Engineer: The target is the energy transducer TonB from an Acidobacteriota bacterium: MTGEDIRPALPIRGSDPQVNPWELHEEGDVIVEITVDEAGNVVDKKILSSMGLAIDRKVLLALETWHFHPATRDGIPIPSRQDVHYHFKPS

The starting nanobody, numbered sequentially, is: QVQLVESGGALVQPGGSLRLSCAASGFTVSSYAMRWYRQAPGKEREWVAGMANGRGFRSYEDSVKGRFTISRDDARNTVYLQMNSLKPEDTAVYYCNVSDDGDYWGQGTQVTVSS

Analyst: Every structure and binding outcome here is predicted, not measured.

Engineer: What does R55I+R58I do to the binder's CDR2?

Analyst: R55 hydrogen-bonds through backbone to the target's D16 and rests against D16, P17, Y86 and F88. R58 pairs backbone to backbone with the target's H85. The variant is inferior by the score and has no reliable placement. Isoleucine may be too short or too nonpolar here, though either change could be responsible.

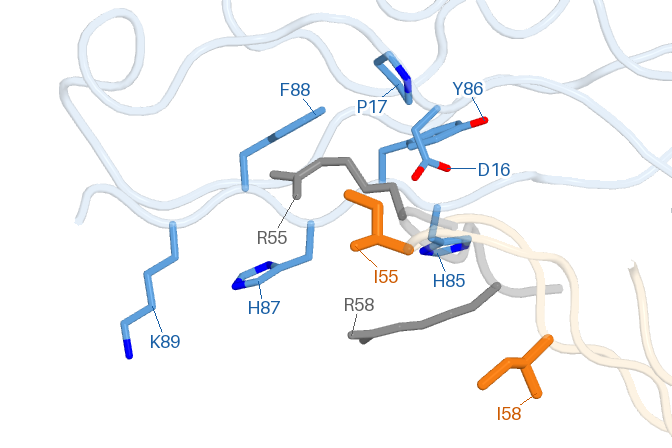
R55I+R58I near target D16, H85, Y86 and F88, with old side chains gray, new ones orange and target residues blue. Here and below, any dashes link polar atoms that lie close in one sampled model; the description keeps to bonds found in a majority of the models.

Engineer: How about R35F+S59D?

Analyst: R35, in CDR1, lies against the target's L10, and S59, in CDR2, hydrogen-bonds to its Q82. The pair is predicted to destabilize the complex greatly, leaving the pose uncertain. Aspartate might be unwelcome near the target's acidic D83, but the two effects can't be separated.

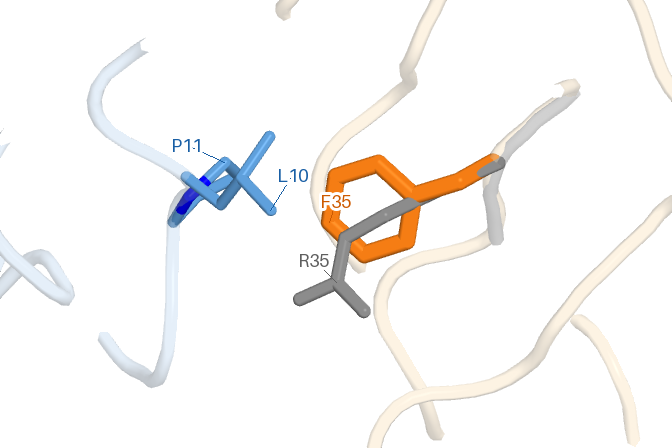
R35F laid onto the parent's pose, beside target L10 and P11.

Engineer: And G56R+S59F?

Analyst: G56, also in CDR2, only grazes the target's H85, while S59 has its Q82 bond. This variant is far inferior by the score, with no dependable binding geometry. The loop may need glycine's flexibility, or a rigid ring may not fit at 59.

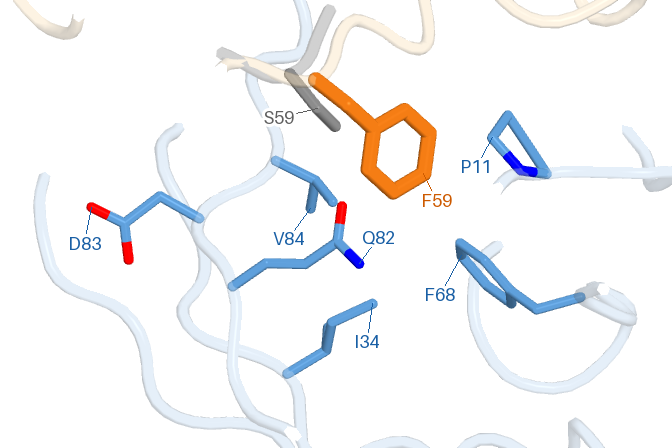
S59F near target P11, F68, Q82 and V84.

Engineer: What happens with F57I alone?

Analyst: F57 sits in CDR2, nestled among the target's P11, L63, W66, F68, V84 and Y86. Replacing it is predicted to destabilize the complex severely, and no clear pose emerges. Isoleucine is hydrophobic too, but probably cannot fill this aromatic-rich pocket as a flat ring does.

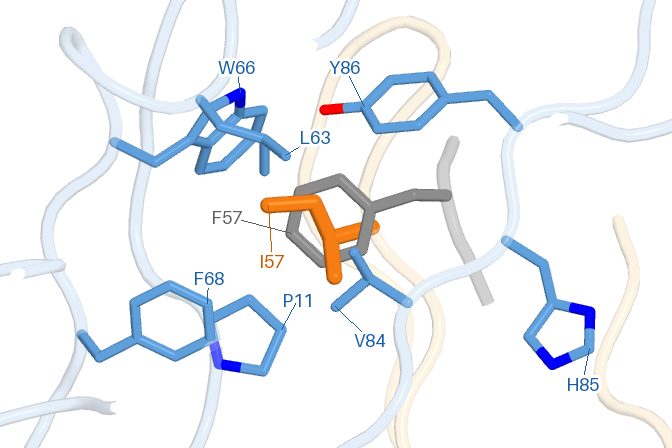
F57I among target P11, L63, W66, F68, V84 and Y86.

Engineer: What about N53L+G54H, in the same loop?

Analyst: N53 leans on the target's W66, and G54 brushes its D16. By the score, the result is far inferior, and its placement is unresolved. Asparagine and glycine both suit tight turns, so the loop's shape may suffer.

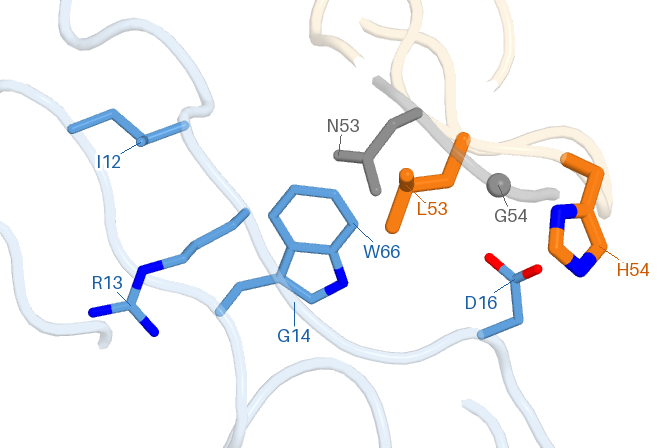
N53L+G54H near target G14, D16 and W66.

Engineer: Suppose we take R35F+R58T.

Analyst: The binder's arginines contact the target's L10 and the backbone of its H85, respectively. This pair is predicted to stabilize the complex, and the variant becomes the parent sequence. F35 touches both L10 and P11, a plausible nonpolar match, while T58 keeps the backbone pairing, which threonine's preference for strands may support. Neither earns the credit alone, but F35 is evidently tolerated, casting suspicion on S59D earlier.

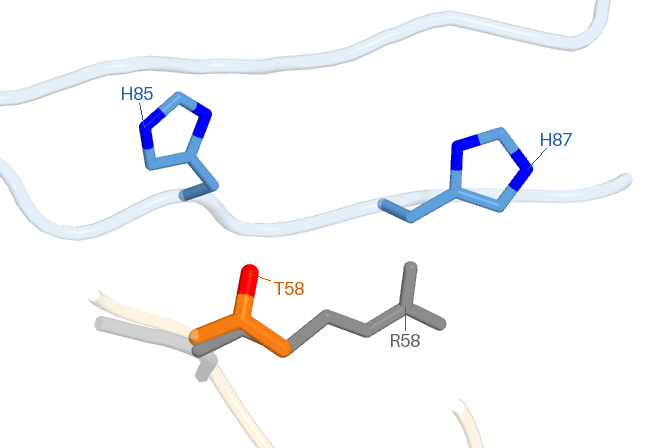
R58T beside target H85 and H87.

Engineer: From that parent, what does R55K+T58N give?

Analyst: R55 contacts the target's D16, P17, Y86 and F88 and now also bonds to the H87 backbone. T58 pairs with H85. The variant comes out far inferior by the score. N58 retains the pairing, but K55 keeps only the backbone bond to D16. Positive charge alone seems insufficient at 55, although N58 may contribute to the drop.

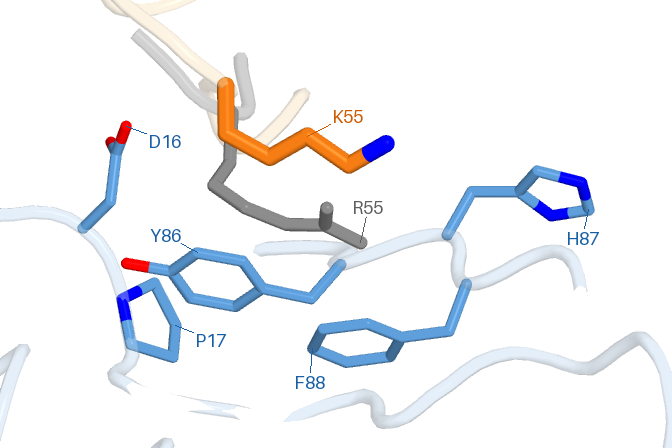
R55K near target D16, P17, Y86, H87 and F88.

Engineer: And T58V by itself?

Analyst: T58's contact is that backbone pairing with the target's H85. Valine is predicted to destabilize the complex sharply, and the binder has no trustworthy pose. The side chains are nearly the same shape, so the hydroxyl probably matters, though the contacts don't show how.

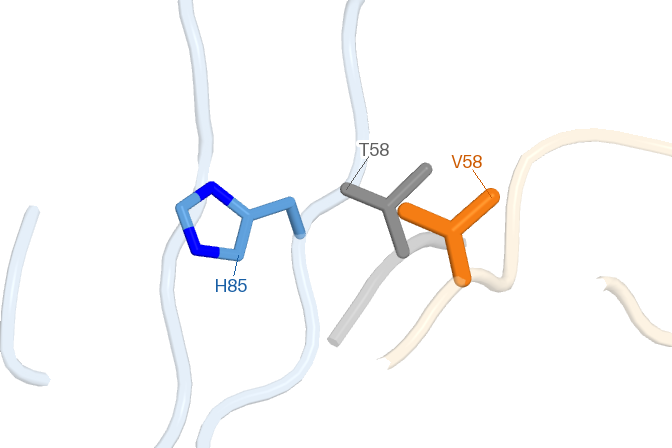
T58V beside target H85.

Engineer: What does Y32K do in CDR1?

Analyst: Y32 has no consistent contact with the target. The variant is superior by the score, so K32 joins the parent sequence. Lysine makes no lasting contact either, leaving the gain unexplained.

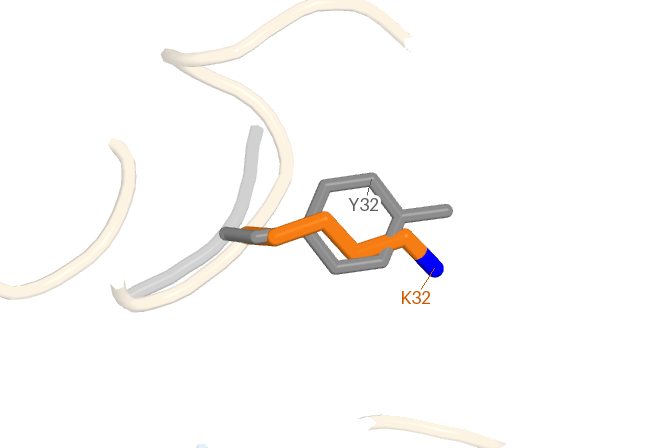
Y32K, with no target residue close enough to be drawn.

Engineer: How does F57L fare?

Analyst: F57 still occupies the pocket around the target's W66, F68 and Y86. A large destabilization of the complex is predicted, with no settled pose. As with isoleucine, an aliphatic side chain appears to be a poor substitute for the ring.

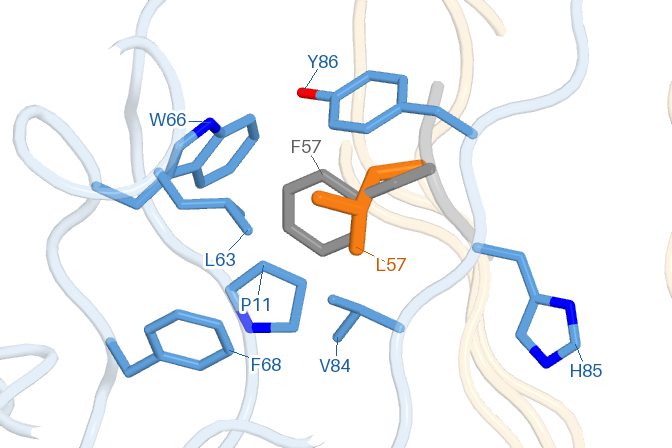
F57L among target P11, W66, F68, V84 and Y86.

Engineer: And F35Y+R55V?

Analyst: F35 covers the target's L10 and P11, while R55 reaches D16, P17, Y86, H87 and F88. The score ranks this variant inferior. Y35 keeps L10 and trades packing against P11 for a hydrogen bond to its backbone. V55 holds D16 and Y86 but loses the rest. Valine's short reach may be the cost, though tyrosine could share the blame.

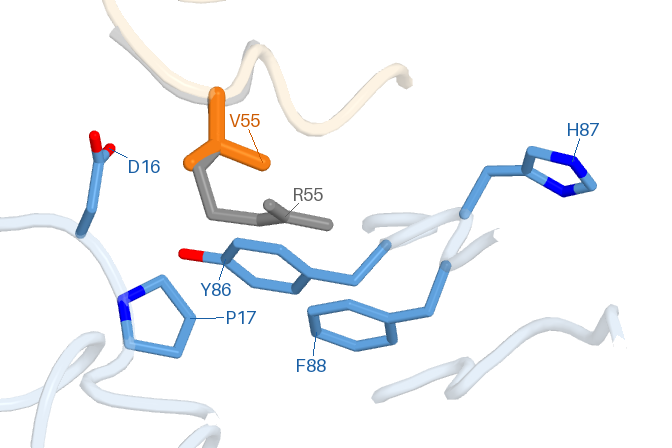
R55V near target D16, P17, Y86, H87 and F88.

Engineer: What comes of F57Y+T58I?

Analyst: F57 fills the target's hydrophobic pocket, and T58 pairs with its H85. Together the changes are predicted to destabilize the complex greatly, and the pose is doubtful. Isoleucine lacks threonine's hydroxyl, as valine did, while tyrosine brings one into nonpolar surroundings. Either might be enough.

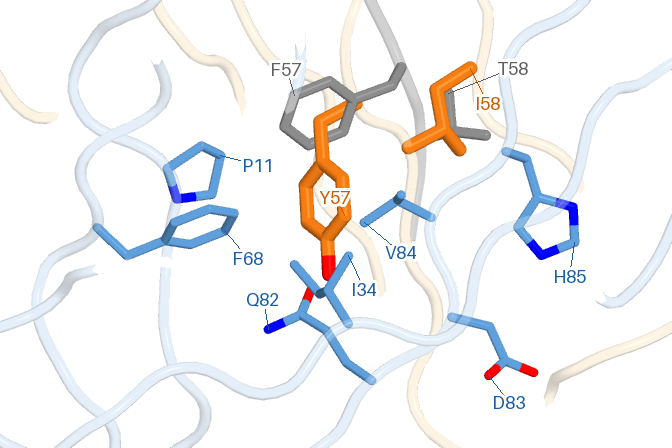
F57Y+T58I laid onto the parent's pose, near target P11, F68, V84 and H85.

Engineer: What about S59M?

Analyst: S59 offers its hydrogen bond to the target's Q82. Methionine is predicted to stabilize the complex and is carried into the parent sequence. It gives up that bond but nestles against L10, P11, F68, Q82 and V84. A flexible, nonpolar chain likely fits this patch in a way that the aspartate and phenylalanine, both seen with other changes, may not.

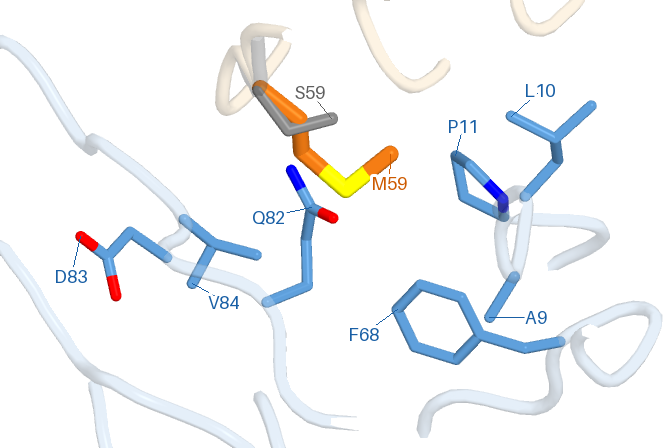
S59M among target L10, P11, F68, Q82 and V84.

Engineer: And F57Y on its own?

Analyst: F57 touches the target's P11, L63, W66, F68, V84 and Y86. The tyrosine variant is far inferior by the score and cannot be placed with confidence. One added hydroxyl is enough for that, suggesting the pocket lacks room or a bonding partner for it.

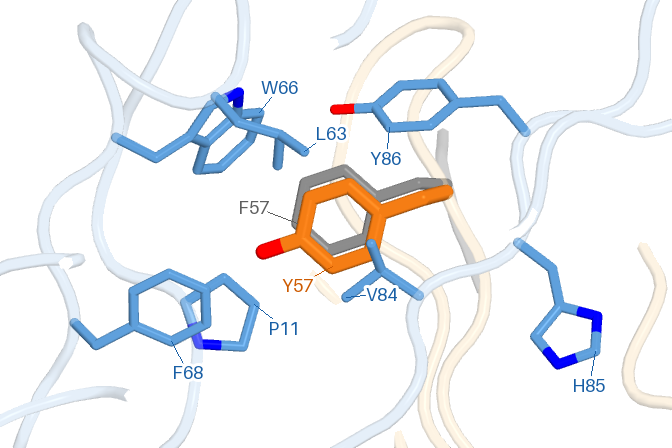
F57Y among target P11, L63, W66, F68, V84 and Y86.

Engineer: How does A52F+R55K turn out?

Analyst: A52, in CDR2, tucks against the target's P11 and W66, and R55 contacts D16, P17, Y86 and F88. The prediction is that these changes strongly destabilize the complex. F52 retains only P11, and K55 again only the D16 backbone bond. The binder's F35 also loses P11, and its F57 loses L63. The new ring may push the surfaces apart, but lysine's losses confound that reading.

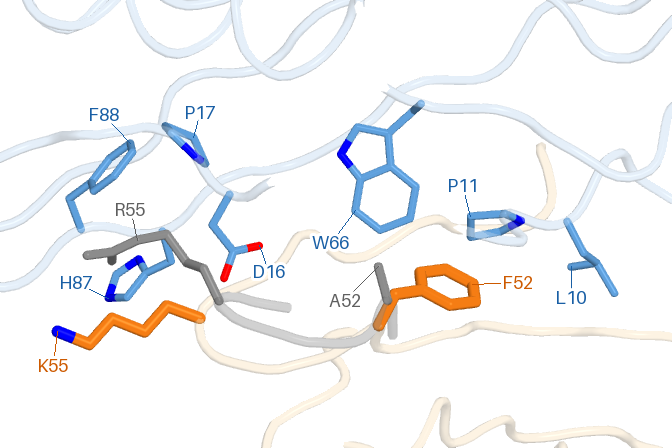
A52F+R55K near target P11, D16, W66 and F88.

Engineer: What does N53H+R55Q do?

Analyst: In the parent, N53 only skims the target's I12, R13, G14, D16 and W66, while R55 contacts D16, P17, Y86 and F88. The variant is superior by the score and becomes the parent sequence. H53 bonds to the G14 backbone and rests on W66. Q55 gives up P17, keeps the others and bonds to the H87 backbone. Elsewhere, the binder's R45 gains a backbone hydrogen bond to the target's R7, and F57 loses L63. Both new side chains can combine packing with hydrogen bonding, which may explain the gain, though their shares are unknown.

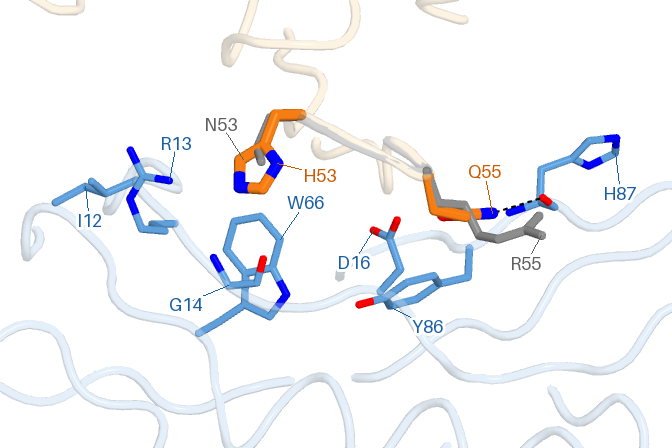
N53H+R55Q near target G14, D16, W66, Y86 and H87.

Engineer: Which design is best overall?

Analyst: That last variant, Y32K+R35F+N53H+R55Q+R58T+S59M. It is far superior to the start by the score, with a confidently predicted interface.

Its sequence is: QVQLVESGGALVQPGGSLRLSCAASGFTVSSKAMFWYRQAPGKEREWVAGMAHGQGFTMYEDSVKGRFTISRDDARNTVYLQMNSLKPEDTAVYYCNVSDDGDYWGQGTQVTVSS

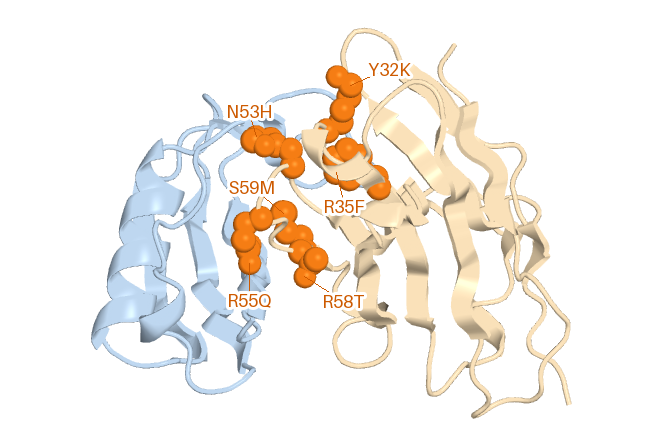
The final complex, with the target pale blue, the binder pale orange and side chains that differ from the start as orange spheres.

Engineer: So what does this target want from a binder?

Analyst: The predictions favor a CDR2 that pairs with the target's strand at H85 and covers the neighboring hydrophobic surface. They favor phenylalanine at binder position 57, threonine at 58 and flexible, nonpolar methionine at 59. With less certainty, since these came in pairs, they favor phenylalanine at 35 over the target's L10 and P11, histidine at 53 by G14 and W66, and glutamine at 55 reaching Y86, H87 and F88. Lysine at 32 helps for unclear reasons.

In the binder's framework, W47 lies on the target's P8 and L10, Y60 meets Q82 and H85, and K65 forms a salt bridge with D83, though none was varied.

The clearest things to avoid are isoleucine, leucine or tyrosine at 57 and valine at 58. Paired changes also caution against bulk at 52, replacing G54 or G56, lysine or branched nonpolar residues at 55, and aspartate or phenylalanine at 59.